Researcher: Our target is an HxlR family transcriptional regulator from Actinomycetes. The site mixes acidic and basic side chains with nonpolar patches, so a binder must satisfy opposite charges while covering hydrophobic surface.

The target sequence: MAEPAIEDHTVERHCPTFQAAVELIGRRWNGAIVLAAERGARRFCEFAAAIPGMSERLLAQRLRELEDARIMIRTVEAGRPVSITYTLSERGEELARAVRPLIDWGERWLSEEMDGRQ

The starting design, a 92-residue helical minibinder: SDDEDAEVFREKKRLEKKIKKFKKKYKGEPEYVRLFKRMLRYLNWVPYDIADRMLKKILKKIKNPEVRRLIRRARRVLRRLERMAERRRARQ

Co-folded model of the target and the binder:
Amino acid sequence: MAEPAIEDHTVERHCPTFQAAVELIGRRWNGAIVLAAERGARRFCEFAAAIPGMSERLLAQRLRELEDARIMIRTVEAGRPVSITYTLSERGEELARAVRPLIDWGERWLSEEMDGRQ
Amino acid sequence: SDDEDAEVFREKKRLEKKIKKFKKKYKGEPEYVRLFKRMLRYLNWVPYDIADRMLKKILKKIKNPEVRRLIRRARRVLRRLERMAERRRARQ
């Protein structure tokens, strides 16, 4: 081949939106929070109970980040006491659904390997 | 209801404590210890319906009656949790 002639080797070798999605859900605790919400967690204490290895300070920070990314919706309802809930946005619900086959795949193919490392 | 939901979360926590006790009780049996670690992962990380399906398969392979009862209890709790999650998602 005289040259890789018109081909641009600077072309990204992976889909940038796929990469961003994988990094979003794969960031420590983000996947756990999204899945906890899909599993029905709504109040801060429910998320904390669902993710026992995560500090409450970090949970609060990550919920704020997921709200900023429009994955989570923080809802404040007036009352005594004030009620604060965190739910998945439409974008977050679709993300949670998109991850389910991956979780199923991991349980099918990776469980015995993980158990065997004892 | 909110009261019903809170009870399901409390039942999940009680089950986790029981599984941890079983892990200690069966410490000399590595296959059971691995099973109990997996059950804790299911309760904490895996969608409830997927976890229930996996435990259904595991139950077929377990002969110890006490461990079978623990797995059946876990499956009941997971199904209650899934119904709660479905109700909450439907209200959004």
């Amino acid at each position: 081949m005289a040259e890789p002639a018109i081909e641009d080797h600077t072309v990204e070798r992976h889909c940038p939106t796929f990469q961003a999605a994988v990094e979003l859900i794969g960031r420590r605790w983000n996947g756990a929070i999204v899945l906890a919400a899909e599993r029905g967690a709504r109040r801060f204490c429910e998320f904390a109970a669902a993710i026992p290895g995560m500090s409450e300070r970090l949970l609060a920070q990550r919920l704020r980040e997921l709200e900023d990314a429009r994955i989570m919706i923080r809802t404040v309802e007036a009352g005594r006491p004030v009620s604060i809930t965190y739910t998945l946005s439409e974008r977050g619900e679709e993300l949670a659904r998109a991850v389910r086959p991956l979780i199923d795949w991991g349980e099918r193919w990776l469980s015995e390997e993980m158990d065997g490392r004892q | 209801s909110d009261d019903e939901d809170a009870e399901v979360f409390r039942e999940k926590k009680r089950l986790e404590k029981k599984i941890k006790k079983f892990k200690k009780k069966y410490k000399g049996e590595p296959e059971y210890v691995r099973l109990f670690k997996r059950m804790l992962r299911y309760l904490n990380w895996v969608p409830y319906d997927i976890a229930d399906r996996m435990l259904k398969k595991i139950l077929k392979k377990i002969k110890n009656p006490e461990v079978r009862r623990l797995i059946r209890r876990a499956r009941r709790v997971l199904r209650r949790l899934e119904r709660m999650a479905e109700r909450r998602r439907a209200r959004q």

Modeller: Every structure and outcome here comes from computation, not measurement.

Researcher: What does D49Y do, in the binder's third helix?

Modeller: It is predicted to destabilize the complex. Binder Asp49 forms a salt bridge with target Arg100, and with tyrosine there is no reliable binding pose. A bulky, neutral ring presumably cannot replace that charge pairing.

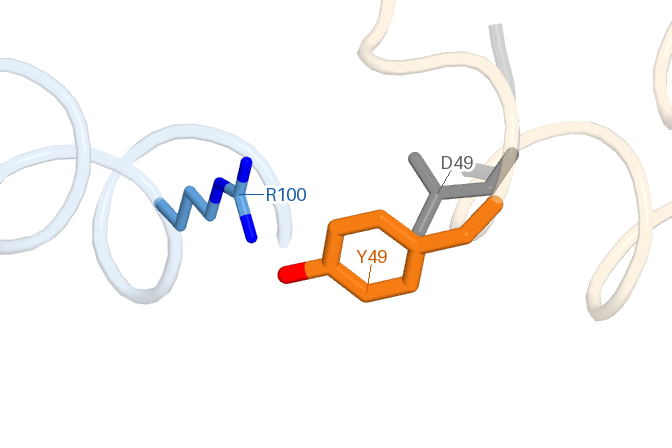
D49Y beside target Arg100, with the old side chain gray, the new one orange and target residues blue, as in all close-ups. Only one of the repeated predictions is pictured each time, with dashes for its possible hydrogen bonds; the description keeps to bonds found in a majority of the models.

Researcher: And P47T+I50P, in the loop before that helix and the helix itself?

Modeller: Predicted affinity decreases sharply. Binder Pro47 rests against target Ile103, and binder Ile50 against target Arg100, but the mutant has no dependable placement. Losing a rigid loop residue or putting proline into a helix could each be responsible.

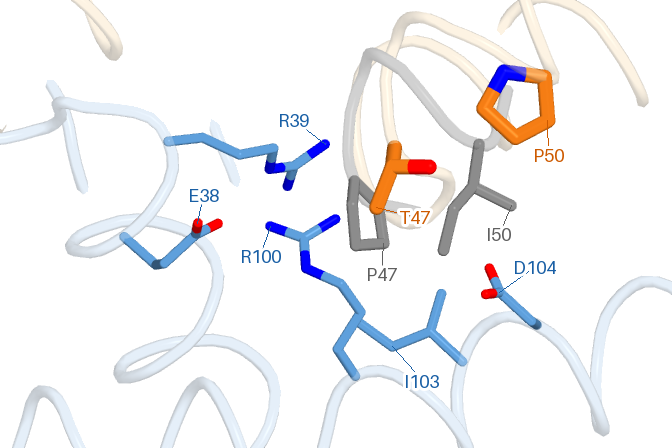
P47T+I50P with target Glu38, Arg39, Arg100, Ile103 and Asp104.

Researcher: How about A85I, in the fourth helix?

Modeller: That mutant ranks lower. Binder Ala85 lies against target Arg39, and with isoleucine the docking becomes uncertain. The space probably suits a methyl group better than a branched side chain.

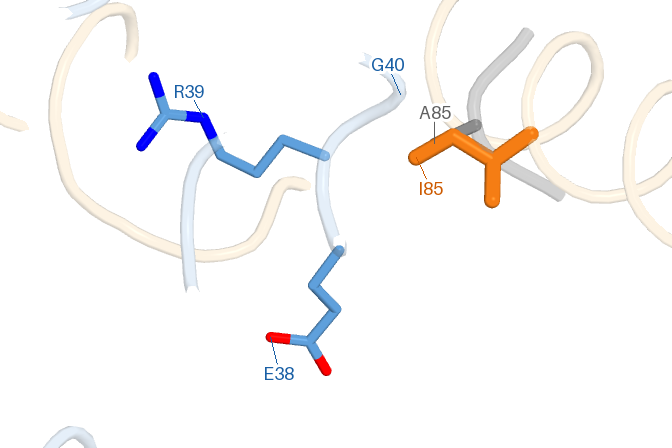
A85I with target Glu38, Arg39 and Gly40.

Researcher: What about D49Q+R88E, in the third and fourth helices?

Modeller: The pair is computed to be highly unfavorable. Binder Arg88 normally hydrogen-bonds to the backbone of target Gly40 and pairs with target Glu46, despite lying near the positive target Arg42. No trustworthy pose remains. Glutamate might repel target Glu46, while glutamine removes the charge facing target Arg100, so either could contribute.

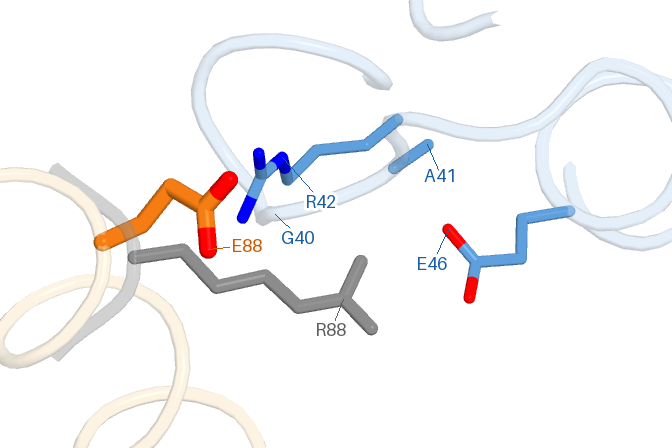
R88E, with the mutant laid onto the earlier design's pose, near target Gly40, Ala41, Arg42 and Glu46.

Researcher: What happens with K37N+M54H, in the second and third helices?

Modeller: Predicted affinity increases, making this the incumbent. Binder Lys37 only grazes target Gln118, whereas asparagine hydrogen-bonds to the backbone of target Asp115. Binder Met54 skims target Asp104 and Glu107, whereas histidine hydrogen-bonds to the former and packs against the latter. These polar contacts seem to outweigh a lost salt bridge between binder Arg89 and target Glu38, though neither mutation can be credited separately.

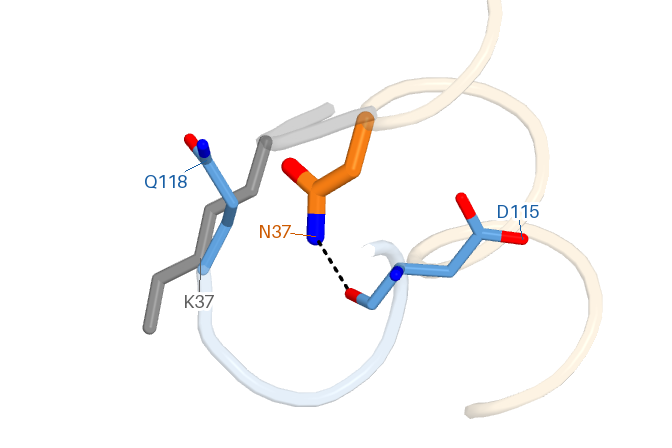
K37N with target Asp115 and Gln118.

Researcher: On that background, W45Q+R88K, in the loop and fourth helix?

Modeller: It ranks far below the incumbent. Binder Trp45 lightly touches a partly nonpolar patch including target Ala32 and Leu35, and binder Arg88 engages target Gly40, Arg42 and Glu46. The mutant cannot be placed with confidence. Glutamine gives up a large hydrophobic ring, and lysine keeps the charge without arginine's broad hydrogen-bonding group; either loss may matter.

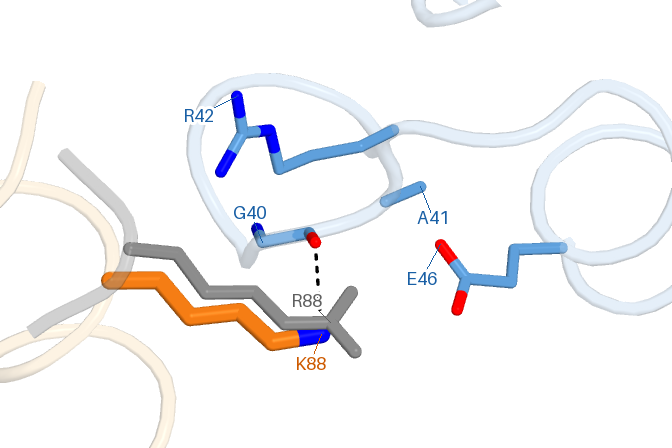
R88K with target Gly40, Ala41, Arg42 and Glu46.

Researcher: And N44S, at the end of the second helix?

Modeller: This is predicted to stabilize the complex, and it is carried forward. Binder Ser44 keeps asparagine's backbone hydrogen bond to target Arg39 and adds a bond to the backbone of target Ala50. The shorter side chain may let the region settle differently: binder Arg38 and Tyr42 gain polar contacts with target Glu107, and binder Trp45 packs against target Leu35. Binder Asn37 and Arg38 let go of target Asp115.

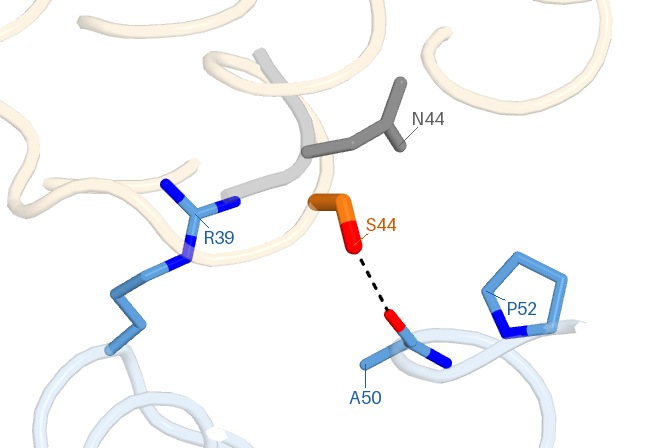
N44S with target Arg39, Ala50 and Pro52.

Researcher: How does R38Q+Y48E fare, in the second and third helices?

Modeller: Predicted affinity decreases steeply. At binder position 38, glutamine gives up the salt bridge to target Glu107. Binder Tyr48 packs against target Arg39 and hydrogen-bonds to its backbone; glutamate trades that bond for a salt bridge to the same arginine. Binder Gln92 also loses its hydrogen bond to target Arg42. A new charge pair evidently guarantees nothing.

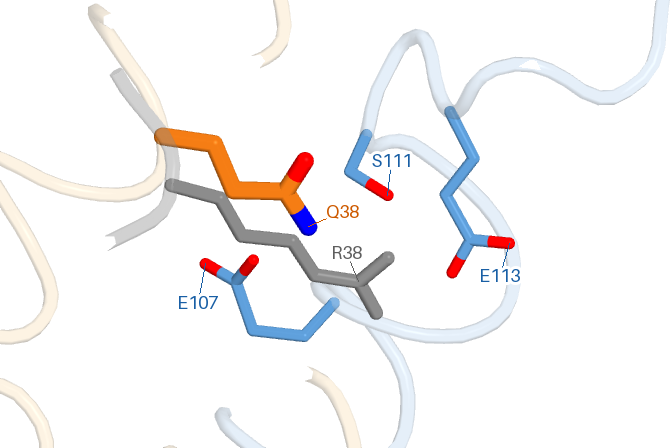
R38Q with target Glu107, Ser111 and Glu113.

Researcher: What about K12R+R38Q, in the first and second helices?

Modeller: This mutant ranks higher and becomes the incumbent. Binder Arg12 packs against target Ala50, which lysine only brushed, while binder Gln38 again forgoes the bridge to target Glu107. Binder Arg34 and Met84 gain packing against target Glu112 and Gly40, respectively. That bridge therefore looks dispensable, which points to Y48E in the previous mutant, although K12R could be compensating here.

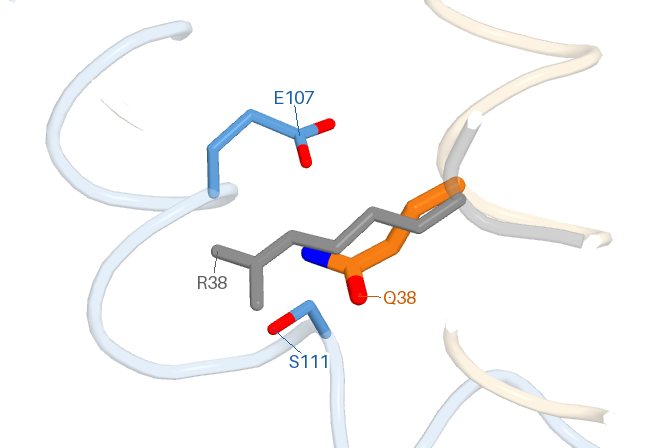
R38Q with target Glu107 and Ser111.

Researcher: Next, R12M+I50Y, in the first and third helices?

Modeller: It is predicted to destabilize the complex greatly. Binder Met12 still lies against target Ala50 and also reaches target Ala49. However, binder Ile50 packs against target Ile103 and Asp104, where tyrosine finds no lasting contact. Binder Arg53 and His54 both release target Asp104, despite gains elsewhere. The ring may be too large, though its effect is not isolated.

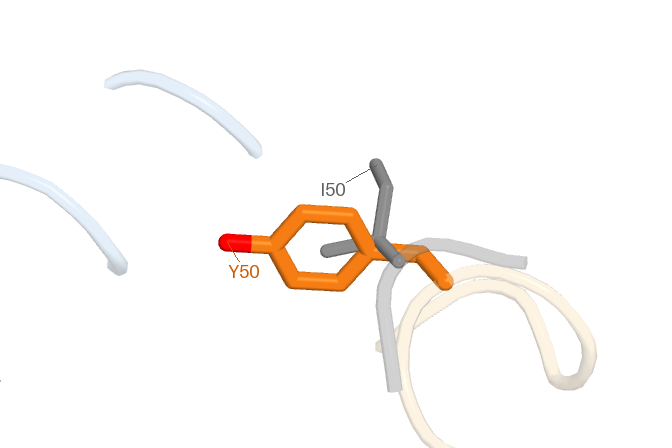
I50Y, with the old binder laid onto the new pose and no target residue near enough to draw.

Researcher: And Y42A+R89Y, in the second and fourth helices?

Modeller: The mutant ranks much lower. Binder Tyr42 packs against and hydrogen-bonds to target Glu107, and binder Arg89 bonds to the backbone of target Glu38. Once both are replaced, the binding mode is unresolved. Alanine lacks tyrosine's ring and hydroxyl, and tyrosine may not reproduce arginine's bonding geometry.

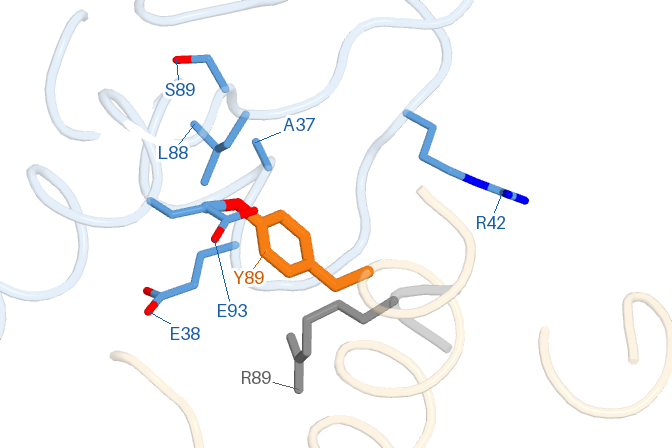
R89Y with target Ala37, Glu38, Arg42, Leu88, Ser89 and Glu93.

Researcher: What does R41H+R53D do, in the second and third helices?

Modeller: It is computed to be strongly unfavorable. Binder Arg41 and Arg53 form salt bridges with target Glu107 and Asp104, respectively. Histidine hardly reaches its partner, aspartate holds no stable contact, and binder His54 loses its bond to target Asp104. This acidic face appears to prefer long, positive side chains.

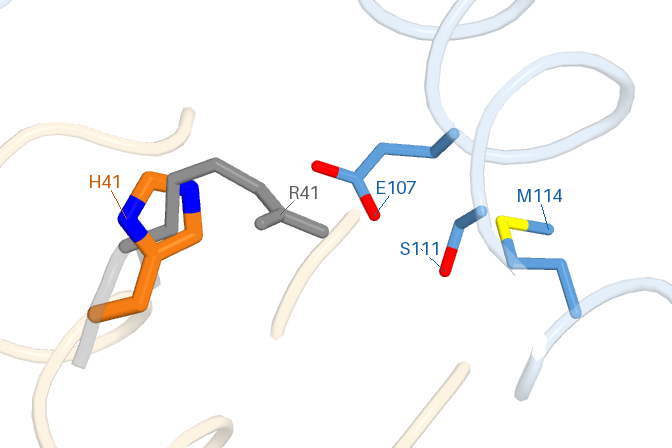
R41H with target Glu107, Ser111 and Met114.

Researcher: And I50T alone?

Modeller: Predicted affinity decreases. Binder Thr50 hydrogen-bonds to target Asp104 and packs against target Glu107, but gives up isoleucine's packing against target Ile103. Binder His54 loses its own bond to target Asp104, so the mutant seems merely to swap donors while sacrificing hydrophobic contact.

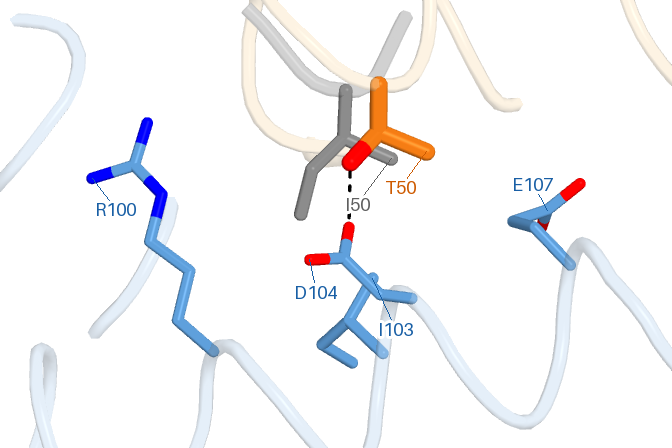
I50T with target Arg100, Ile103, Asp104 and Glu107.

Researcher: How about Y42D+S44Y, both in the second helix?

Modeller: Together they are predicted to destabilize the complex severely. Binder Tyr42 and Ser44 hydrogen-bond to target Glu107 and the backbone of target Ala50, respectively, and the mutant yields no credible arrangement. Aspartate could repel the glutamate, and tyrosine could crowd a spot where serine outranks asparagine.

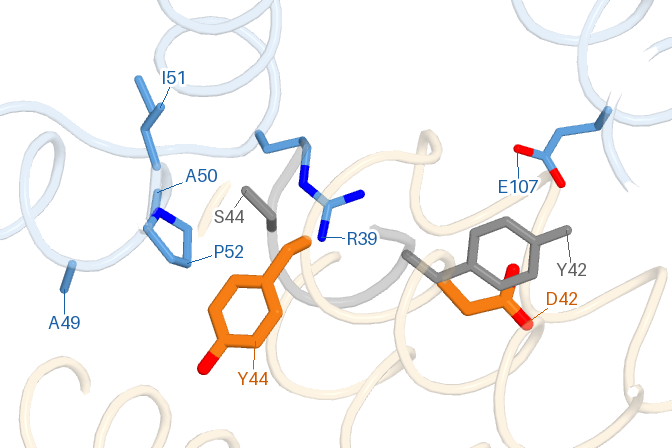
Y42D+S44Y with target Arg39, Ala49, Ala50, Ile51, Pro52 and Glu107.

Researcher: What about R41L by itself?

Modeller: It ranks far lower. Leucine cannot make binder Arg41's salt bridge with target Glu107 and finds no persistent alternative. Binder Arg12, His54 and Met84 lose contacts too, suggesting that this bridge helps position the whole binder.

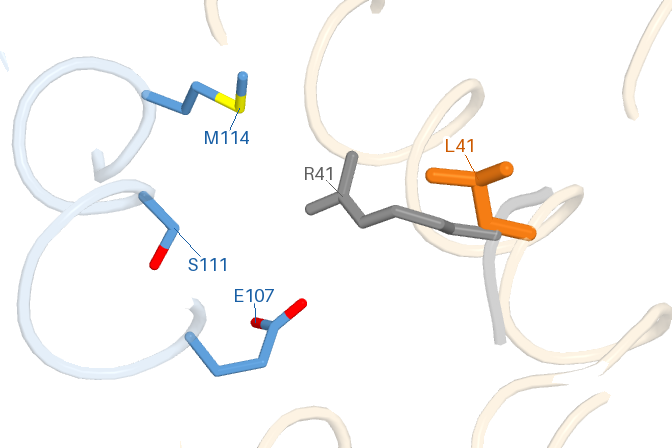
R41L with target Glu107, Ser111 and Met114.

Researcher: And R34Q, earlier in the same helix?

Modeller: Predicted affinity is essentially unchanged, so the incumbent stays. Binder Gln34 packs against target Glu112 and Asp115 just as arginine does. Charge seems to matter little here, despite the acidic neighbors.

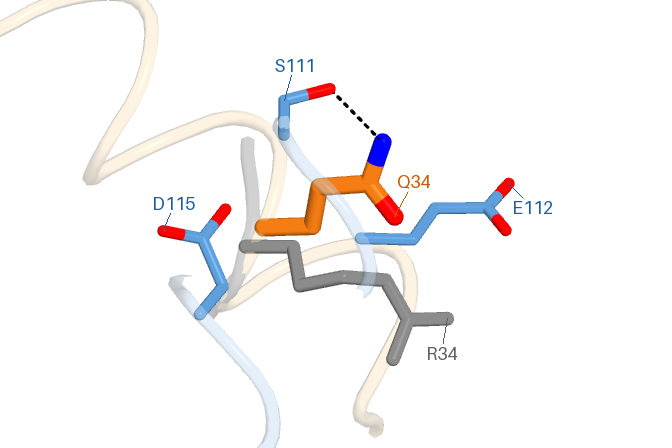
R34Q with target Ser111, Glu112 and Asp115.

Researcher: Which design is best overall?

Modeller: The one carrying K12R+K37N+R38Q+N44S+M54H, which ranks far above the start and has a confidently predicted interface.

Its sequence: SDDEDAEVFRERKRLEKKIKKFKKKYKGEPEYVRLFNQMLRYLSWVPYDIADRHLKKILKKIKNPEVRRLIRRARRVLRRLERMAERRRARQ

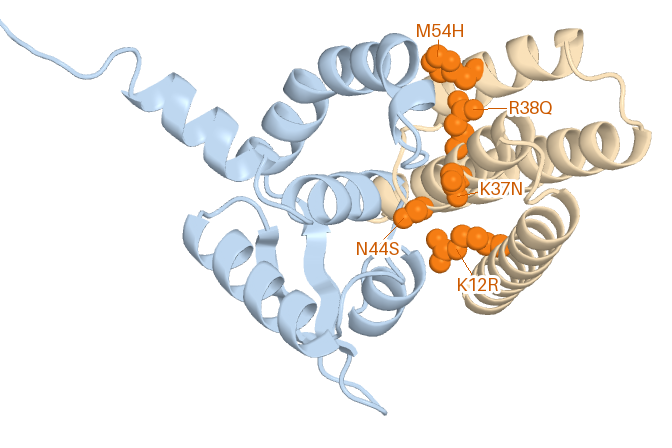
The whole final complex, with the target pale blue, the binder pale orange and side chains that differ from the start as orange spheres.

Researcher: So what does this target want from a binder?

Modeller: The predictions favor specific charge pairing around a snug nonpolar center. Single mutations give the clearest evidence for the binder: arginine at 41 for target Glu107, aspartate at 49 for target Arg100, isoleucine at 50 for target Ile103, serine at 44 for the backbone of target Ala50, and a small alanine at 85 against target Arg39.

Paired mutations less directly support binder Tyr42, Arg53 and His54 along the acidic face, Trp45 and Pro47 on nonpolar surface, Tyr48 rather than glutamate, and Arg12 against target Ala50. They also support binder Arg88 and Arg89 along the target stretch from Glu38 to Glu46. Binder positions 34 and 38 appear to tolerate glutamine.

The predictions argue against removing the charges at binder positions 41 and 49, adding bulk at 44, 50 or 85, and trading hydrophobic packing for a polar contact that a neighbor already supplies.